The target was the bacterial LACTB2 winged helix domain-containing protein.

Target sequence: MVPSGHGEPIVDHVALIDDRIAKHERRKEKIYKLIAEQPRSGFELAQAIWGNVAVTQAFLTLSEVIGHADLLVNEGRVREAKDGEVVRYEATA

Starting binder sequence: MDIFVFFYDEIAENKGLSLDEVLDELEDFAAEHGIKEDDASSKAYRNLRKILREMLEMEKNLGIKFSIEDFKSQMDQLIEHSPFFYFFQ

Predicted structure:
């Protein structure tokens, strides 16, 4: 019923946008769960998800986790705290 | 103005920058253009600043230096794959 994004005419742009939004929501919730376990910095989040790739691809992995953490802050689910020169995220609940 | 695109263009022409200098240029650009923390364009600025500060802290704590070439390559990939999440929110 809902057309896929592969090999079919793109007549259901809403379905394609929904899939991308759902993937972003899953990543945001994974990041929330990590923060709820314990306060974490951006690097600690990236390292928890990607291990050493958090070092070798630091800009990309930090962009991902900080972008999602910022959404969680805007939603009121996470707050920022200073940890020297970097931000540490913690759950509000 | 899209600070991410301007900032990327700025560092693309300067091959000798360290990450310290990249952060300095970002802050100078923001000051020069009156970019404030609380508007849409300042979100990109704040997040770029957070990323650069994390990377500088990593250099210090891990005893490494990030290459400007790798940084630029990753910015290219970000522009292609995830601009919606980071720089258009």

All structures and binding effects described here were predicted by computation, not measured in a laboratory.

## Variant 1

Relative to the starting binder, the initial baseline, a variant with N to V at position 47, M to F at 55 and Q to L at 74 was predicted to bind far worse. Q74, in binder helix 4, had hydrogen-bonded to the backbone of target F59 and L60, which a leucine side chain cannot do. In helix 3, V47 only grazed target I66, while the larger F55 reached target L62 as neighbouring contacts fell away. Lost hydrogen bonds and crowding may both have contributed.

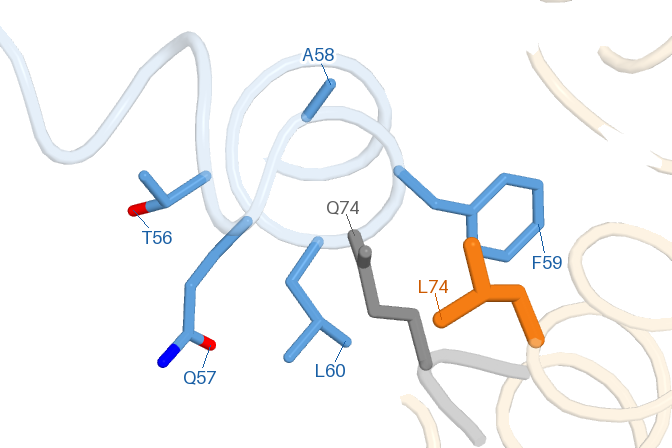
Q to L at position 74 beside target F59 and L60, with the old side chain gray, the new one orange and target residues blue. These views use one predicted model apiece and draw its polar contacts as dashes; the discussion ignores those that don't recur across predictions.

## Variant 2

Set against the baseline, F to W at position 71, F to Q at 85 and Y to Q at 86 gave weaker predicted binding. W71 rested on target F59 as phenylalanine had, and positions 85 and 86, in binder helix 5, made no lasting contact before or after. The contacts did not explain the decline.

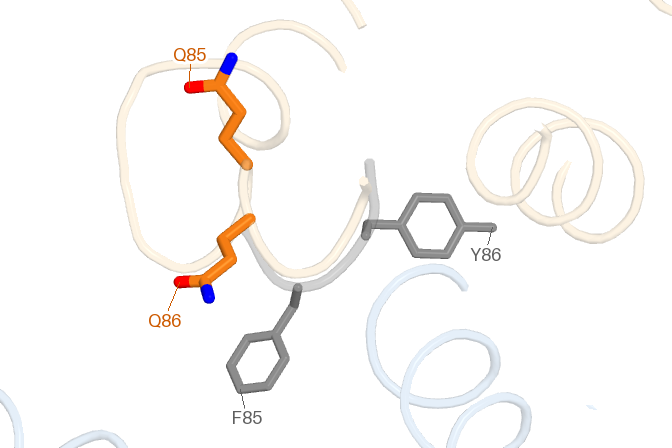
F to Q at position 85 and Y to Q at 86, with the old binder overlaid on the new pose and no target residue near enough to draw.

## Variant 3

The prediction for Q to A at position 74, M to L at 75 and F to H at 84 was a loss in affinity. A74 still touched target F59 and L60 but could not bond to their backbone, and binder Q77 left target L60. L75 preserved the contact with target F59, and position 84 stayed unengaged. The missing glutamine bonds were a plausible cause, apparently outweighing a new hydrogen bond from binder Y86 to target E64.

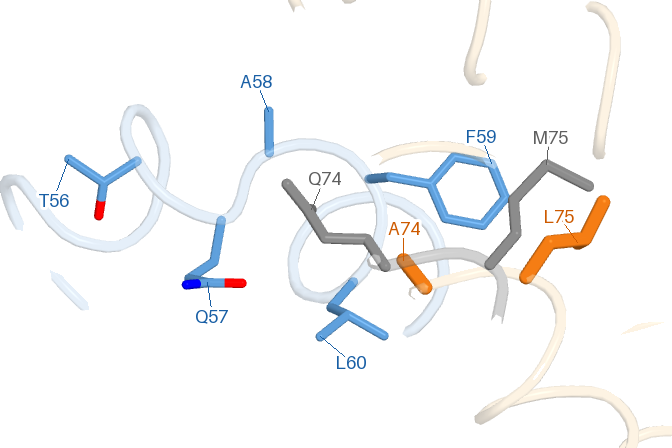
Q to A at position 74 and M to L at 75, beside target Q57, F59 and L60.

## Variant 4

For the variant with E to K at position 54 and I to F at 64, predicted affinity declined steeply. E54, in binder helix 3, had hydrogen-bonded to the backbone of target G42 and nestled against target L62 and V86. Lysine touched only target I66. A carboxylate suits the exposed backbone amides at the start of a helix, where G42 lay, and lysine cannot accept their hydrogen bonds. Closer packing of the binder's loop residue F64 against target V55 evidently did not compensate.

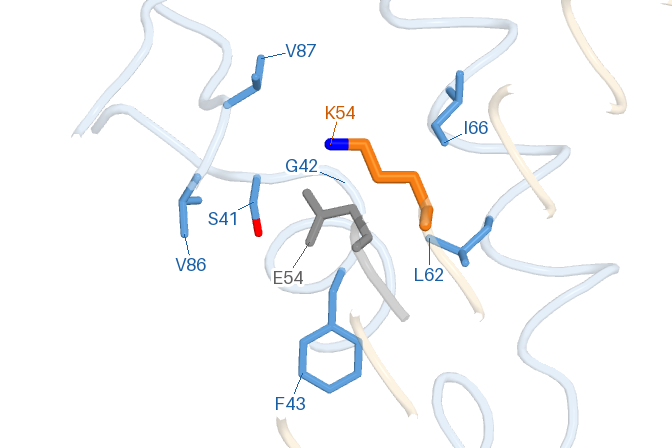
E to K at position 54, with target G42, L62, I66 and V86.

## Variant 5

With E to D at position 54, F to D at 66 and Q to N at 89, binding was expected to be severely compromised. D54 bonded to the backbone of target G42 and F43, so the acidic anchor survived. D66, however, gave up the phenylalanine's contact with target A58, while terminal position 89 lost only glancing contacts. Placing a charge at a hydrophobic loop position may have been the main cost, although the shorter acid could not be excluded.

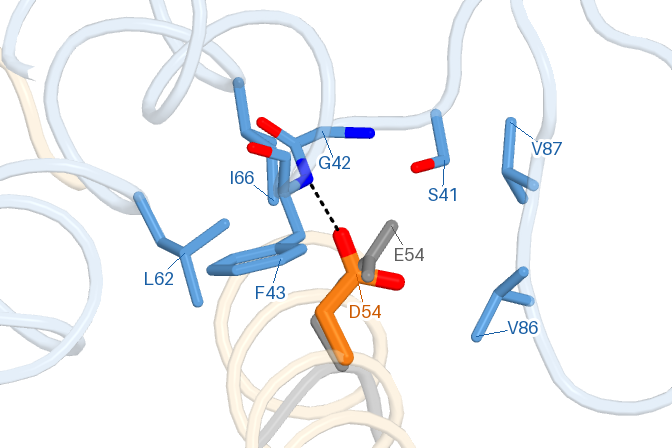
E to D at position 54, with target G42, F43, L62 and V86.

## Variant 6

Relative to the baseline, a variant with K to Y at position 50, E to Y at 54 and E to P at 57 was predicted to bind far worse. The complex could not be modelled reliably, leaving the new contacts unknown. The substitutions removed both the acid at 54 and a lysine that had formed salt bridges with target D70 and E80. Proline, which lacks a backbone amide hydrogen, may also have disrupted binder helix 3.

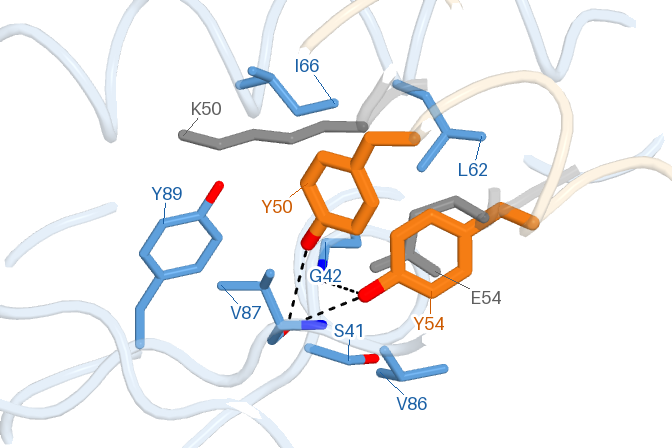
K to Y at position 50 and E to Y at 54, with target G42, L62, I66 and V87.

## Variant 7

Compared with the baseline, E to V at position 54, F to V at 66 and L to Y at 78 gave poorer computed binding. V54 retained nonpolar packing but no hydrogen bond, V66 only brushed the target, and Y78 traded target F59 and S63 for L60. The whole binder shifted, so no single substitution could be blamed.

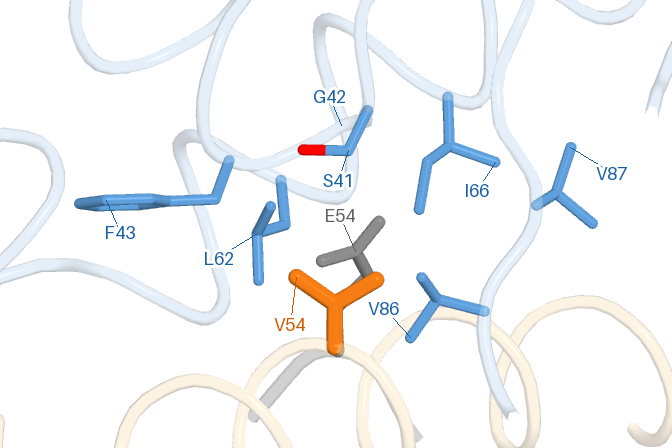
E to V at position 54, with target G42, F43, L62 and V86.

## Variant 8

The prediction for F to Y at position 4, Y to N at 86 and Q to L at 89 was no real difference in affinity. The old residues had at most skimmed the target, and their replacements made no lasting contact, which probably explained the tolerance. Binder F84 and F87 gained contacts with target H24 and L71, respectively, without evident net benefit. The starting binder remained the baseline.

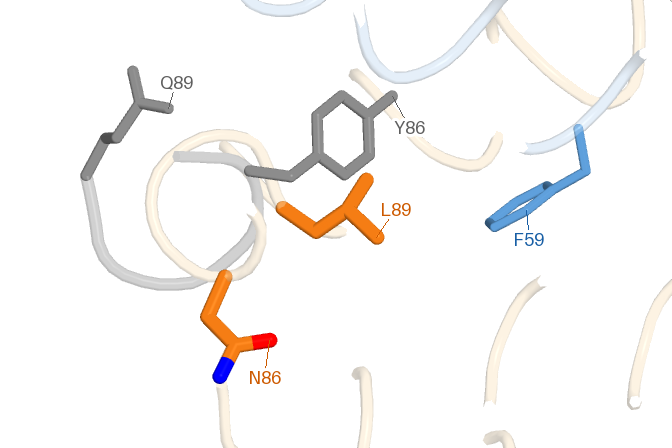
Q to L at position 89 and Y to N at 86, with target F59 and the old binder overlaid on the new pose.

## Variant 9

For the variant with F to L at position 71 and Y to F at 86, predicted affinity improved. L71 maintained the contact with target F59 using a smaller side chain. F86 settled against target H24, where tyrosine had found no stable partner, and binder F87 met target G67. Losing the hydroxyl may have helped helix 5 lie against the target, though neither substitution was tested alone. Both were carried into the new baseline.

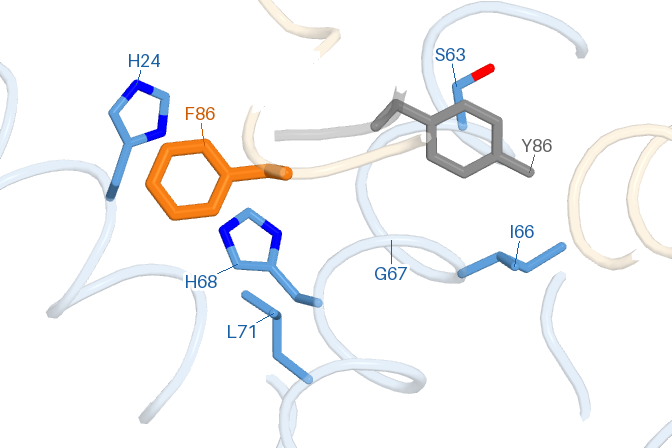
Y to F at position 86, with target H24, G67 and H68.

## Variant 10

With L to A at position 48, L to R at 78 and F to N at 87, binding was expected to suffer. A48 no longer reached target F59, and N87 lost target G67. R78 hydrogen-bonded to target S63 and kept target F59, but left L60. The added polar bond apparently did not repay the loss of hydrophobic packing.

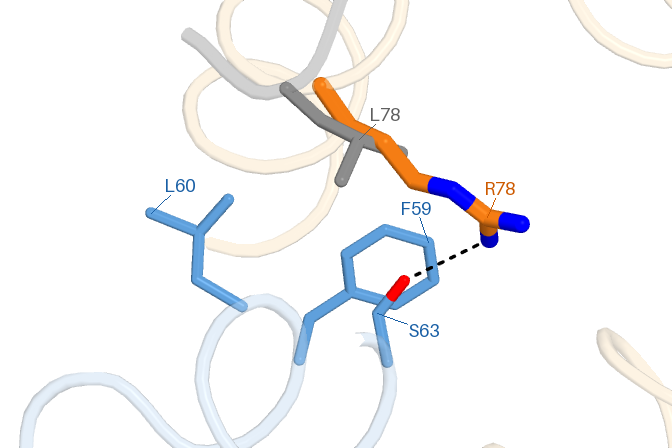
L to R at position 78, with target F59, L60 and S63.

## Variant 11

Relative to the baseline, a variant with L to R at position 78 and F to L at both 86 and 87 was predicted to bind worse. R78 again bonded to target S63, this time losing target F59. L86 fell away from target H24, and L87 scarcely reached target G67. This suggested that helix 5 benefited from broad aromatic rings, although the arginine could also have been responsible.

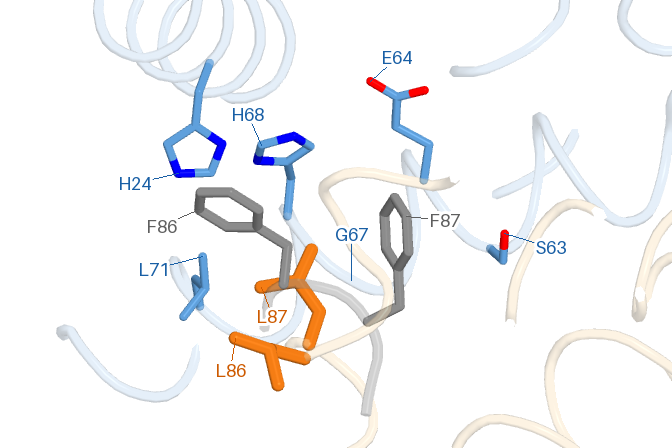
F to L at positions 86 and 87, with target H24, G67 and H68.

## Variant 12

Set against the baseline, F to L at position 7, E to R at 54 and L to A at 71 gave weaker modelled binding. R54 lay along target L62, I66 and V87 without the backbone bond to target G42. The smaller L7 and A71 both withdrew from target F59, although position 7 had only grazed it. The missing acid and the thinner cover over that ring were both plausible causes.

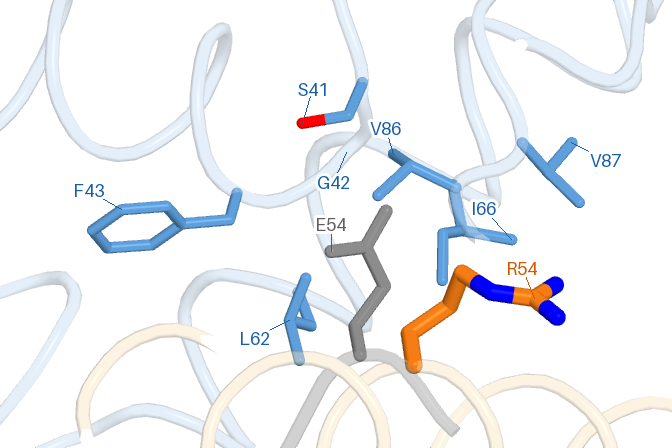
E to R at position 54, with target G42, L62, I66 and V87.

## Variant 13

The prediction for K to R at position 43, P to E at 83 and F to Y at 87 was a gain in affinity. In binder helix 3, K43 had only brushed target D70 and L71. Arginine, whose guanidinium can donate several hydrogen bonds, packed against both, formed a salt bridge with D70 and bonded to the backbone of target G67.

In helix 5, E83 replaced an unengaged proline, pairing with target R20 and R27 and hydrogen-bonding to target H24. Y87 extended its packing from target G67 to H24, S63, E64 and H68, and hydrogen-bonded to target R27. Matching these charged and polar groups probably underlay the gain, though the individual shares were unknown. All three substitutions joined the baseline.

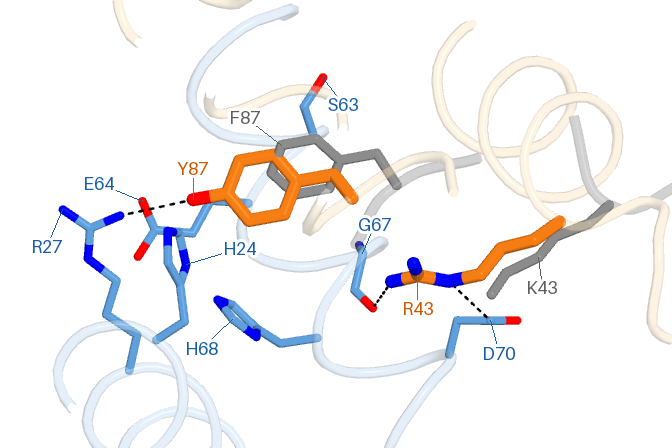
F to Y at position 87 and K to R at 43, with target H24, R27, G67 and D70.

## Variant 14

For the variant with L to P at position 48, L to I at 71 and L to T at 78, predicted affinity fell sharply. I71 still touched target F59, but P48 and T78 did not. The binder shifted, and its R43 lost its bonds to target G67 and D70. Proline may have distorted helix 3, while the small, polar threonine probably replaced leucine poorly in helix 4.

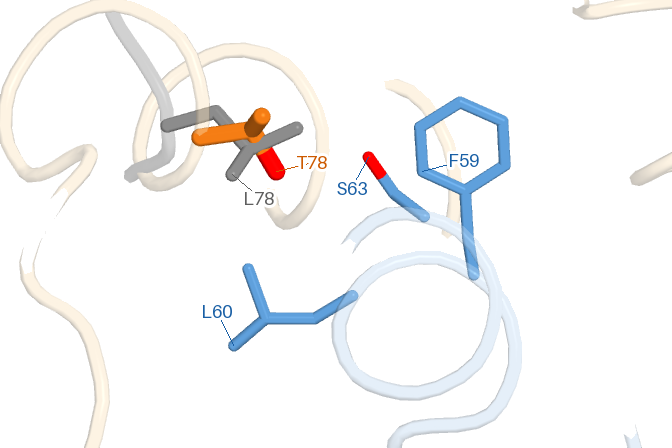
L to T at position 78, with target F59, L60 and S63.

## Variant 15

With R to Y at position 46 and I to L at 51, binding was expected to weaken. In binder helix 3, L51 retained the isoleucine's contacts with target F59, L62, S63 and I66, whereas Y46 forfeited a salt bridge to target D70. Binder E83 also lost its pairing with target R27. The lost charge pairs seemed the likelier explanation.

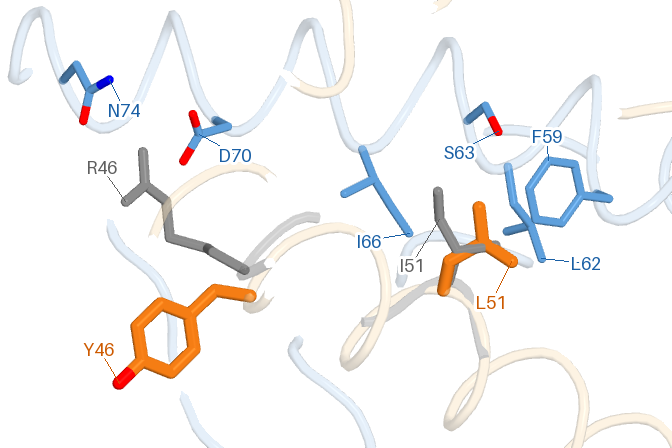
I to L at position 51 and R to Y at 46, with target F59, I66 and D70.

## Variant 16

Relative to the baseline, a variant with I to T at position 51, R to K at 53 and S to G at 82 was predicted to bind about equally well. T51 kept only target F59, while K53 preserved a salt bridge to target E85. The backbone of binder loop residue G82 bonded to target R20, and binder F88 reached target F59, perhaps offsetting the reduced packing. These substitutions were not retained.

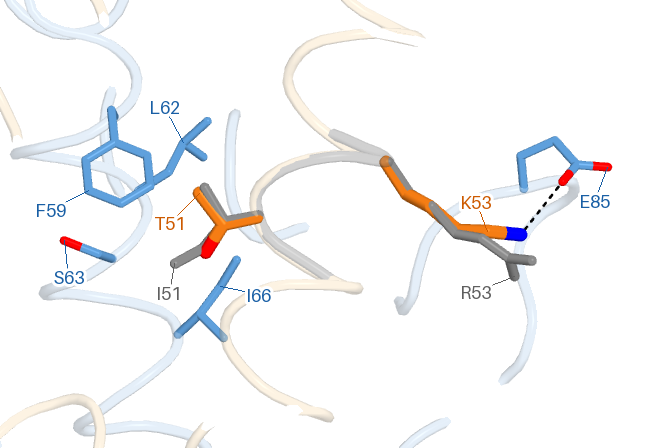
I to T at position 51 and R to K at 53, with target F59, L62 and E85.

## The final design

Variant 13 was the best design and was predicted to bind far better than the starting binder. It carried K to R at position 43, F to L at 71, P to E at 83, Y to F at 86 and F to Y at 87.

Final binder sequence: MDIFVFFYDEIAENKGLSLDEVLDELEDFAAEHGIKEDDASSRAYRNLRKILREMLEMEKNLGIKFSIEDLKSQMDQLIEHSEFFFYFQ

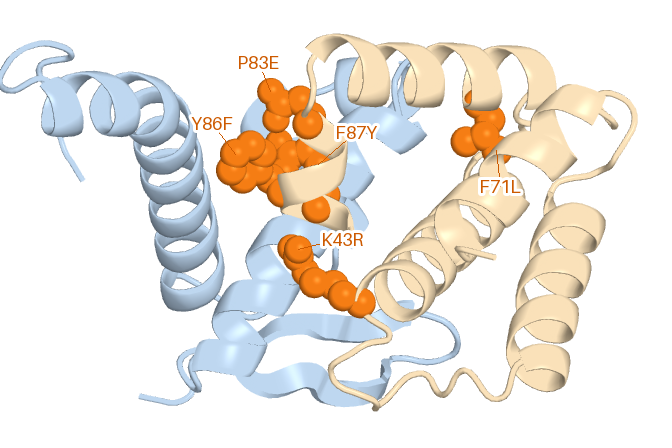
The final complex, with the target pale blue, the binder pale orange and side chains differing from the start as orange spheres.

Because substitutions always came in groups, the preferences at single positions remained inferences. The predictions favored a hydrophobic enclosure for target F59, built from binder L48, I51, M55, L71, M75 and L78, with F66 against neighbouring target A58. Beside it they favored side chains able to hydrogen-bond to the target backbone: glutamate at 54 and glutamine at 74. Farther out, they favored basic residues at 43, 46, 50 and 53 facing target D70, E80 and E85, an acid at 83 facing target R20 and R27, and aromatic rings at 86 and 87 near target H24.

The predictions disfavored variants that removed the acid at 54 or the glutamine at 74, put charged or polar residues at 66 or 78, cut 48 or 71 down to alanine, or introduced proline into helix 3.